Researcher: The target is the glabrous enhancer-binding protein-like DBD domain-containing protein from carrot: MEVMKSAPIITKVFTQKDEIKLLKSMIRYKSEKSRDATSDLADFTDFVKPLSFPASKTQVGGKIQRLRTKFRNNFKREKHGKKPIGYFNKHQCQLYGLSKKIWATLVQVDSDDEEGVGNDN

The starting design is a 94-residue minibinder: SEELKKEARELVKRLKAAYKELMEKTLAYLGGDYEVKPNLTYSELGSLLAYAVSISKSGDPEYADVYKFLSAYMSRLFSTMSEEEIERIISFVQ

The two are predicted to dock like this:
């Protein structure tokens, strides 16, 4: 006879530590493999392990897209003289700083598969 | 508490009024970051609503994304519910 335990009502899929590891791994992947993490998402998904959960390629790819969108919104705010959202929060500042290292240089290089479609806050 | 229930009613009114295609896009976008237990009871929905009220009041940027997700999730949910169902959910807010 099994004892059923109630699952939590809502859970965050990627922890704060996962988000930081993901961005740091993207930087390291580019340095070590000489290509962007999204050029071979299956390989990058293996490269970034372990995360706090067994993330799939689809989950990793979606998370990268959401982090990039968050960066673009904050970068746009900064260009218009506003502070990034969450500027007094250490985690949000670390995310933004790492994101700048990844995506701020893409202004000089066209994205291979970017169509300019994404959710905006 | 009766104050928390009052705040929950005000939030539900705002969320019902706000439901639009943009809320569906928000759910699709942020749904990869959050998982909600399937088949929630009215008691669990009351707990979720109370949590949304609490993080809305805190203003903590650490909870901004989860609040945006919860707002969209509950907007869709409440847009299809009768007032009787909504009042039952609110009755569980503690």
């Amino acid at each position: 006879m099994e004892v059923m335990k109630s699952a939590p009502i809502i859970t965050k899929v990627f922890t704060q530590k996962d988000e930081i590891k993901l961005l740091k791994s993207m930087i390291r992947y580019k340095s070590e493999k000489s290509r962007d993490a999204t050029s071979d998402l299956a390989d990058f998904t293996d490269f970034v392990k372990p995360l706090s959960f067994p993330a799939s390629k689809t989950q990793v790819g979606g998370k990268i897209q959401r982090l990039r969108t968050k960066f673009r919104n904050n970068f746009k705010r900064e260009k218009h003289g506003k502070k990034p959202i969450g500027y007094f929060n250490k985690h949000q500042c670390q995310l933004y700083g790492l994101s700048k290292k990844i995506w701020a240089t893409l202004v000089q290089v066209d994205s291979d598969d970017e169509e300019g479609v994404g959710n905006d806050n | 508490s009766e104050e928390l229930k009052k705040e929950a009613r005000e939030l539900v009114k705002r969320l019902k009024a706000a439901y639009k295609e943009l809320m569906e896009k928000t759910l699709a976008y942020l749904g990869g970051d959050y998982e909600v237990k399937p088949n929630l009871t009215y008691s669990e929905l009351g707990s979720l609503l109370a949590y949304a009220v609490s993080i809305s009041k805190s203003g903590d940027p650490e909870y901004a994304d989860v609040y945006k997700f919860l707002s969209a999730y509950m907007s869709r949910l409440f847009s299809t519910m009768s007032e009787e169902e909504i009042e039952r959910i609110i009755s569980f807010v503690q």

Where do they meet?

Modeller: A short binder strand pairs with the target's Ile9 to Val13 stretch, and binder side chains surround target Ile9 and Ile10. Binder helices also meet the target helix bearing Lys63, Arg66 and Lys70, and a polar patch around target Gln16 and Asn89. All structures and binding effects here are computed from modelled interfaces, not measured.

Researcher: Each trial mutates the parent, the best binder so far. What does Leu40Ser do, in the loop after the strand?

Modeller: It is predicted to bind far more weakly. Leu40 rests against target Ile9, and small, polar serine probably cannot replace that hydrophobic contact. The variant has no reliable placement on the target.

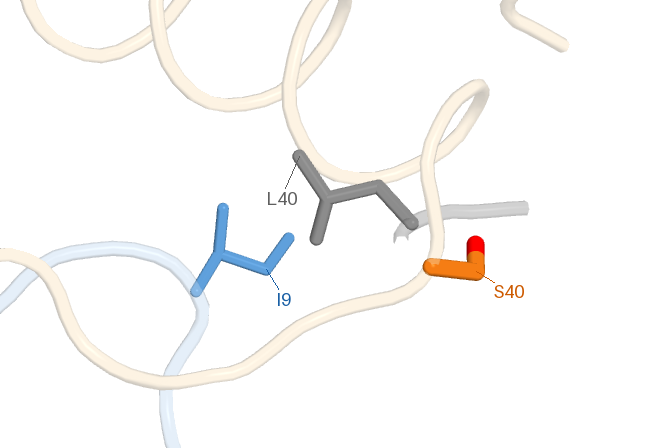
Leu40Ser overlaid on the parent's pose near Ile9, with the old side chain gray, the new one orange and target residues blue. These views use one predicted model apiece and draw its polar contacts as dashes; a bond that most other predictions lack is treated as absent in the text.

Researcher: And Glu62Lys, in helix 4?

Modeller: Binding is predicted to diminish sharply, leaving the pose uncertain. Glu62 hydrogen-bonds to target Gln16 and Asn89. Lysine reverses the charge near target Lys12, which may repel it.

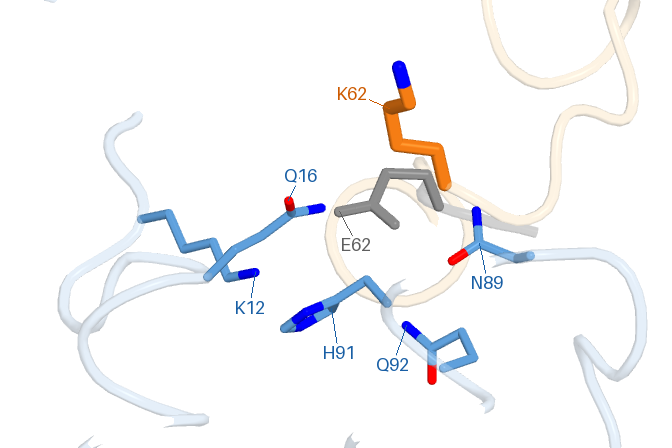
Glu62Lys on the parent's pose, with target Lys12, Gln16 and Asn89.

Researcher: What about Asp65Glu/Leu70Phe, in the same helix?

Modeller: The pair is predicted to be strongly deleterious. Asp65 forms a salt bridge with target Lys70, and Leu70 touches target Ile10. Both replacements are larger and might fit poorly, but no dependable complex emerges to show how.

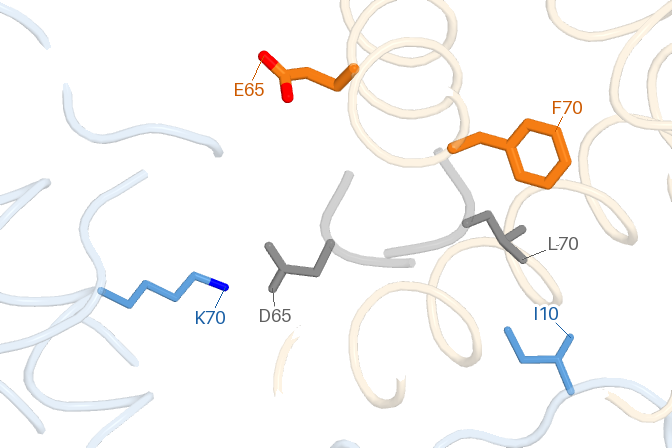
Asp65Glu/Leu70Phe on the parent's pose, with target Ile10 and Lys70.

Researcher: How does Leu40Asn fare?

Modeller: It is predicted to bind much more weakly, with no settled pose. Asparagine is close to leucine in size but polar, so together with serine it suggests that target Ile9 needs a hydrophobic partner here.

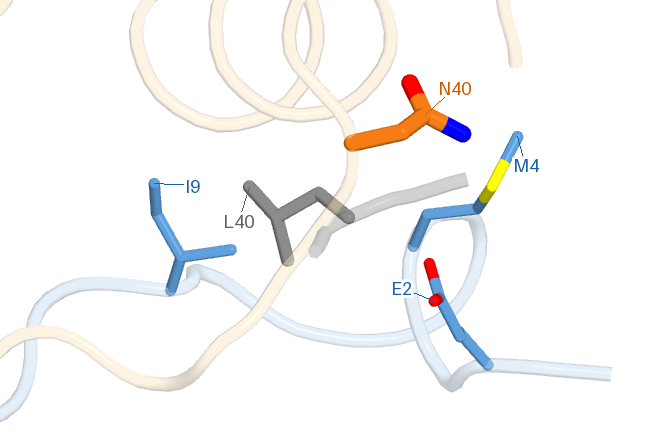
Leu40Asn with target Glu2, Met4 and Ile9.

Researcher: And Leu48Met/Leu70Tyr, in helices 3 and 4?

Modeller: That is predicted to diminish binding. Leu48 touches target Ile9 and Ile10, whereas methionine reaches only Ile9. Tyr70 keeps the Ile10 contact, hydrogen-bonds to the target's Pro8 backbone and joins binder Tyr51 against target Ala7. Given those gains, the contacts don't readily explain the decline.

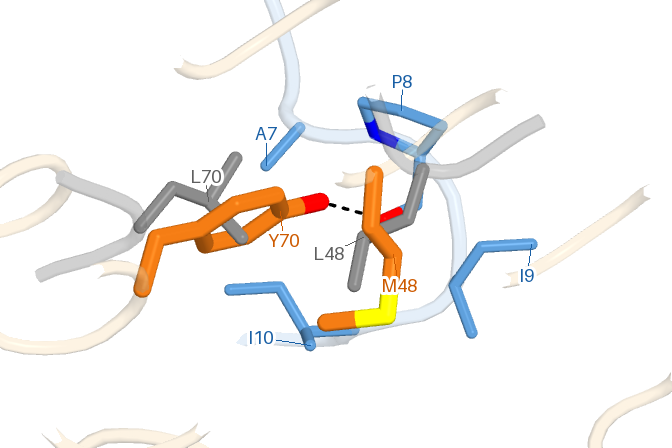
Leu48Met/Leu70Tyr with target Ala7, Pro8, Ile9 and Ile10.

Researcher: What happens with Tyr29Ala/Val36Ala, in helix 2 and the strand?

Modeller: A large loss of binding is predicted, and the placement becomes unreliable. Tyr29 lies against target Arg66 and Thr69 and hydrogen-bonds to the Arg66 backbone, while Val36 covers target Ile10. Alanine probably leaves gaps at either spot.

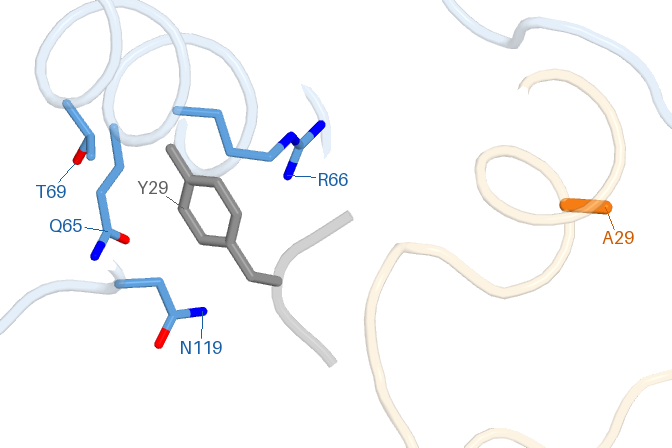
Tyr29Ala on the parent's pose, with target Gln65, Arg66 and Thr69.

Researcher: And Gly32Tyr/Val36Trp/Leu48Trp?

Modeller: These are predicted to be highly deleterious, with no trustworthy pose. Gly32, in helix 2, only grazes target Val13, Phe14 and Arg66, while Val36 and Leu48 already meet target Ile10. Three large rings may overcrowd the interface.

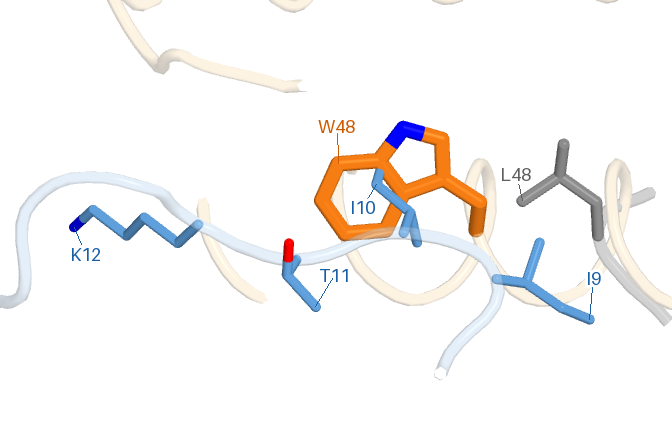
Leu48Trp on the parent's pose, with target Ile9 to Lys12.

Researcher: What about Val36Met alone?

Modeller: It is predicted to bind more tightly and becomes the parent. Methionine keeps the contact with target Ile10, and its longer, flexible chain may fit around it better. The gain comes despite binder Leu48 losing Ile10 and Tyr29 losing its bond to the target's Arg66 backbone.

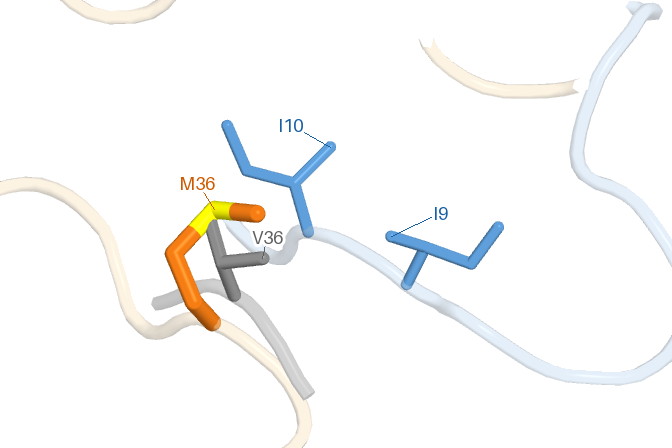
Val36Met with target Ile9 and Ile10.

Researcher: How does Tyr34Arg/Glu62Gln do?

Modeller: It is predicted to diminish binding greatly, and the pose is indeterminate. Strand residue Tyr34 lies against target Ile10 and Lys12, and Glu62 now hydrogen-bonds to target Gln16 and Gln92 and touches His91. Both mutations make the binder more positive near Lys12, a plausible cost.

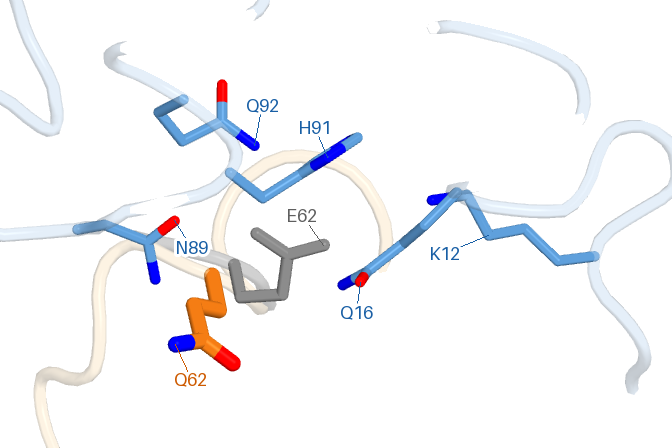
Glu62Gln on the parent's pose, with target Lys12, Gln16, His91 and Gln92.

Researcher: And Tyr29Phe/Glu35Val?

Modeller: This is predicted to boost binding, and both mutations carry forward. Phe29 gives up tyrosine's hydrogen bond to target Thr69 but still touches Arg66 and Thr69, and adds target Gln65. Val35 keeps the backbone pairing with target Thr11, and valine generally suits strands. Binder Gly32 loses a hydrogen bond to target Arg66. Either mutation could account for the gain.

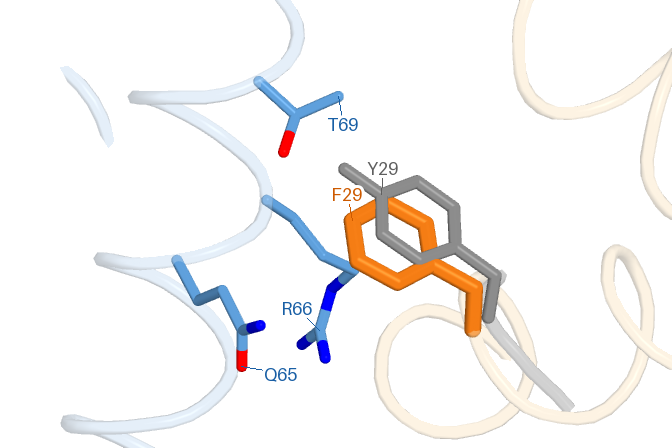
Tyr29Phe with target Gln65, Arg66 and Thr69.

Researcher: What does Val66Glu do, in helix 4?

Modeller: On this parent it is predicted to bind far more weakly. Val66 only brushes target Ile10. A charge beside that hydrophobic residue might be costly in this setting, but without a reliable pose the cause is unclear.

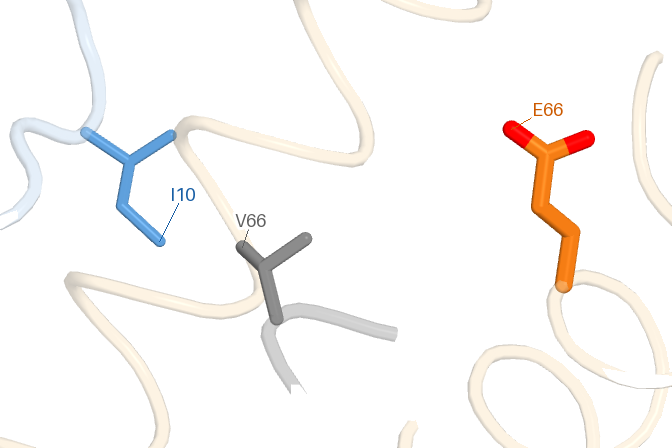
Val66Glu on the parent's pose, with target Ile10.

Researcher: And Glu62Thr?

Modeller: It is predicted to be neutral, so the parent stays. Threonine trades the hydrogen bonds to target Gln16 and Gln92 for one to target Asn89. A negative charge seems dispensable here, although lysine's positive one is poorly tolerated.

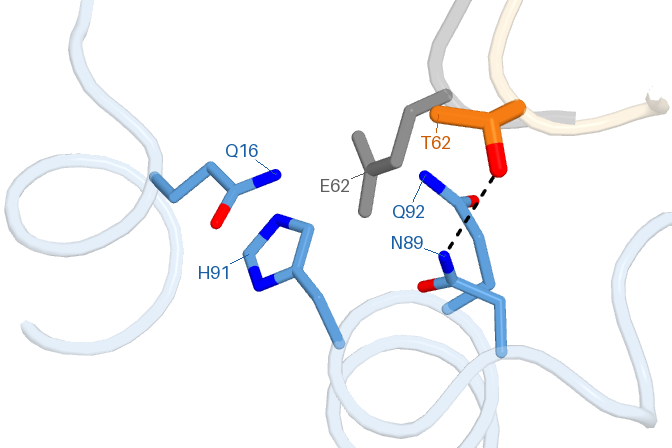
Glu62Thr with target Gln16, Asn89 and Gln92.

Researcher: What about Leu40Ser/Pro61Leu?

Modeller: Much weaker binding is predicted, with no clear placement. Pro61, in helix 4, sits against target Gly86, Phe88 and Asn89. Removing Leu40 from target Ile9 was already costly by itself, so this says little about Leu61.

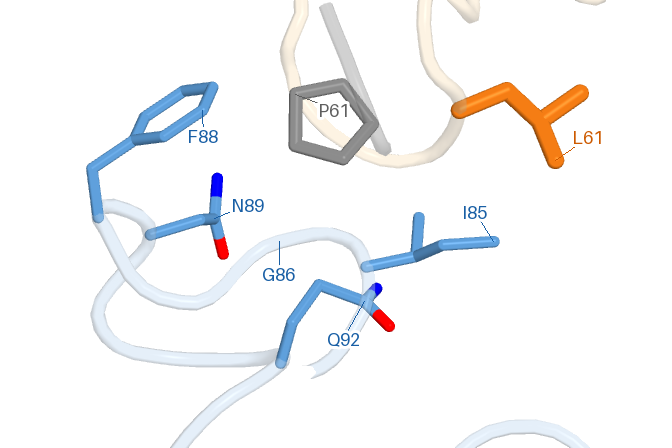
Pro61Leu on the parent's pose, with target Gly86, Phe88 and Asn89.

Researcher: And Pro61Leu/Ala64Glu/Val66Glu, all in helix 4?

Modeller: The trio is predicted to be beneficial and becomes the parent. Leu61 leaves proline's contacts and just skims target Asn74, Arg77, Ile85 and Gln92. Glu64 forms a salt bridge with target Arg77, where alanine had no lasting contact, and Glu66 lies against target Ile10. Binder Asp60 gains a hydrogen bond to target Asn89, and Glu62 a salt bridge with target Lys12. Better charge pairing may explain the gain, though no one mutation can be credited. Val66Glu's effect evidently depends on its neighbours.

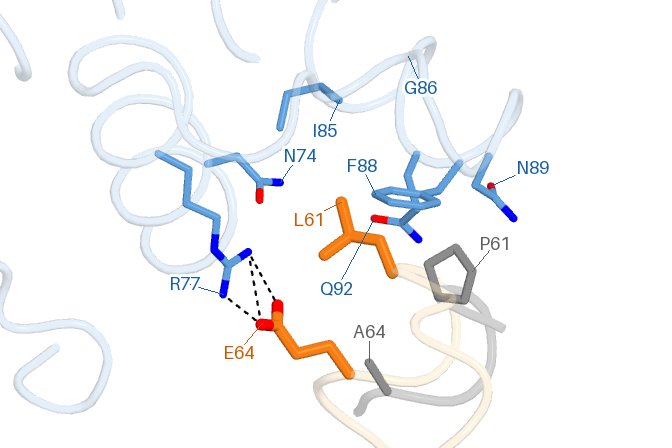
Pro61Leu/Ala64Glu with target Asn74, Arg77, Ile85 and Asn89.

Researcher: How does Met36Tyr/Glu62Gln/Asp65Glu fare?

Modeller: It is predicted to bind far more weakly. The pose shifts, and Tyr36 touches only target Ile10, where methionine now also reaches Ile9. Gln62 hydrogen-bonds to target Asn89 instead of Gln16 and Gln92, and loses the Lys12 salt bridge. Glu65 touches target Lys70 without aspartate's salt bridge. Binder Lys37 and Asp60 lose contacts too, and Leu61 settling against target Ile85 apparently cannot compensate.

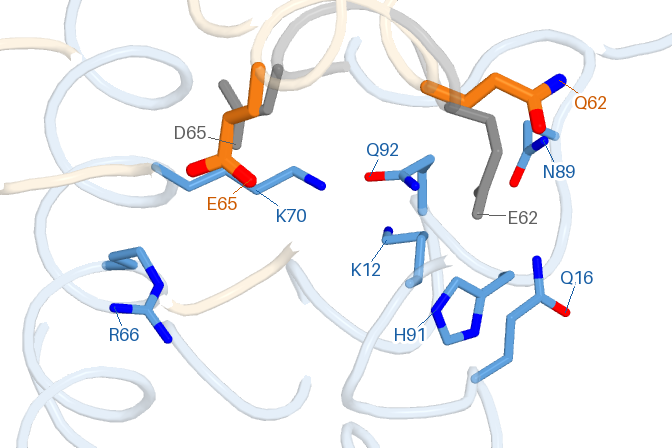
Glu62Gln/Asp65Glu with target Lys12, Gln16, Lys70 and Asn89.

Researcher: And Phe69Arg, in helix 4?

Modeller: That is predicted to be severely deleterious, leaving no credible pose. Phe69 helps enclose target Ile10. Arginine probably suits that hydrophobic spot poorly, and it adds positive charge near target Arg66.

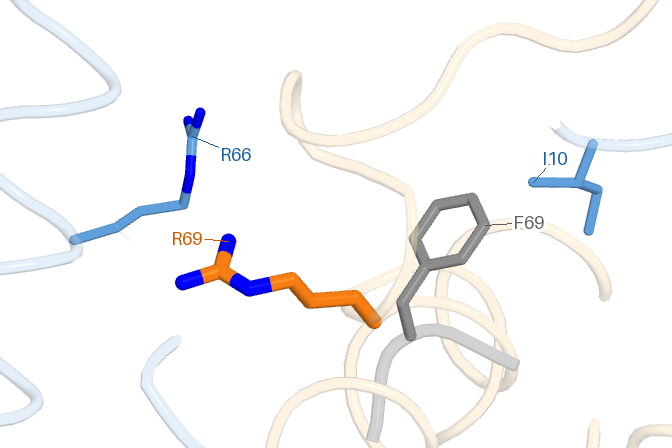
Phe69Arg on the parent's pose, with target Ile10 and Arg66.

Researcher: What about Phe29Asn/Leu48Tyr?

Modeller: Binding is predicted to diminish steeply. Asn29 hardly reaches target Arg66, giving up the ring's contacts there and at Thr69. Tyr48 adds contact with target Ile10 and hydrogen bonds to the Ile9 and Ile10 backbone, and binder Leu61 meets target Ile85. However, binder Asp33, Met36 and Leu70 lose packing against target Lys63, Ile9 and Ile10, respectively. The missing ring or crowding by tyrosine could be responsible.

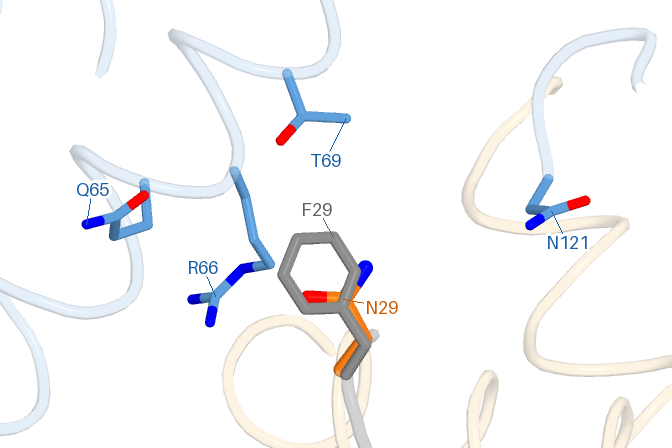
Phe29Asn with target Gln65, Arg66 and Thr69.

Researcher: Which design is best overall?

Modeller: The one carrying Tyr29Phe/Glu35Val/Val36Met/Pro61Leu/Ala64Glu/Val66Glu. It is predicted to bind far more tightly than the start, with a confidently modelled interface.

Its sequence is: SEELKKEARELVKRLKAAYKELMEKTLAFLGGDYVMKPNLTYSELGSLLAYAVSISKSGDLEYEDEYKFLSAYMSRLFSTMSEEEIERIISFVQ

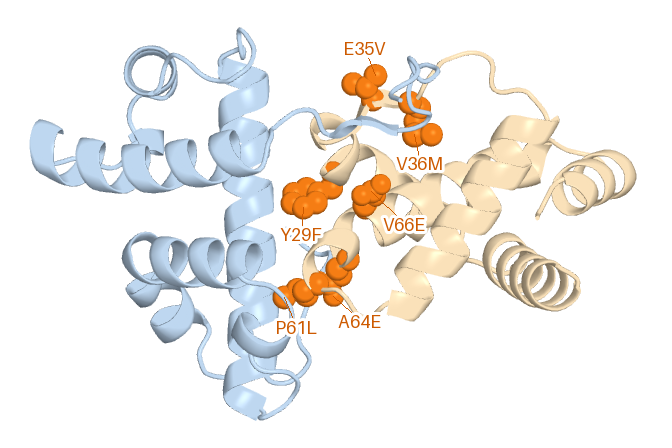
The final complex, with the target pale blue, the binder pale orange and side chains that differ from the start as orange spheres.

Researcher: What does this target want from a binder?

Modeller: The predictions favor backbone pairing along target Ile9 to Val13, with hydrophobic cover for Ile9 and Ile10 from binder Tyr34, Met36, Leu40, Leu48, Phe69 and Leu70. They favor an aromatic ring at binder position 29, against target Arg66 and Thr69. Acidic binder residues complement the target's positive charges: Asp33 meets Lys63 and Arg66, Glu62 meets Lys12, Glu64 meets Arg77 and Asp65 meets Lys70. Threonine also serves at binder position 62.

On the binder, they disfavor polar residues at 40, lysine at 62, arginine at 69, and Glu66 without its accompanying helix 4 mutations. Small residues at 29, bulky rings at 36 or 48, and Asp65Glu also look unfavorable, though these appear only in combinations.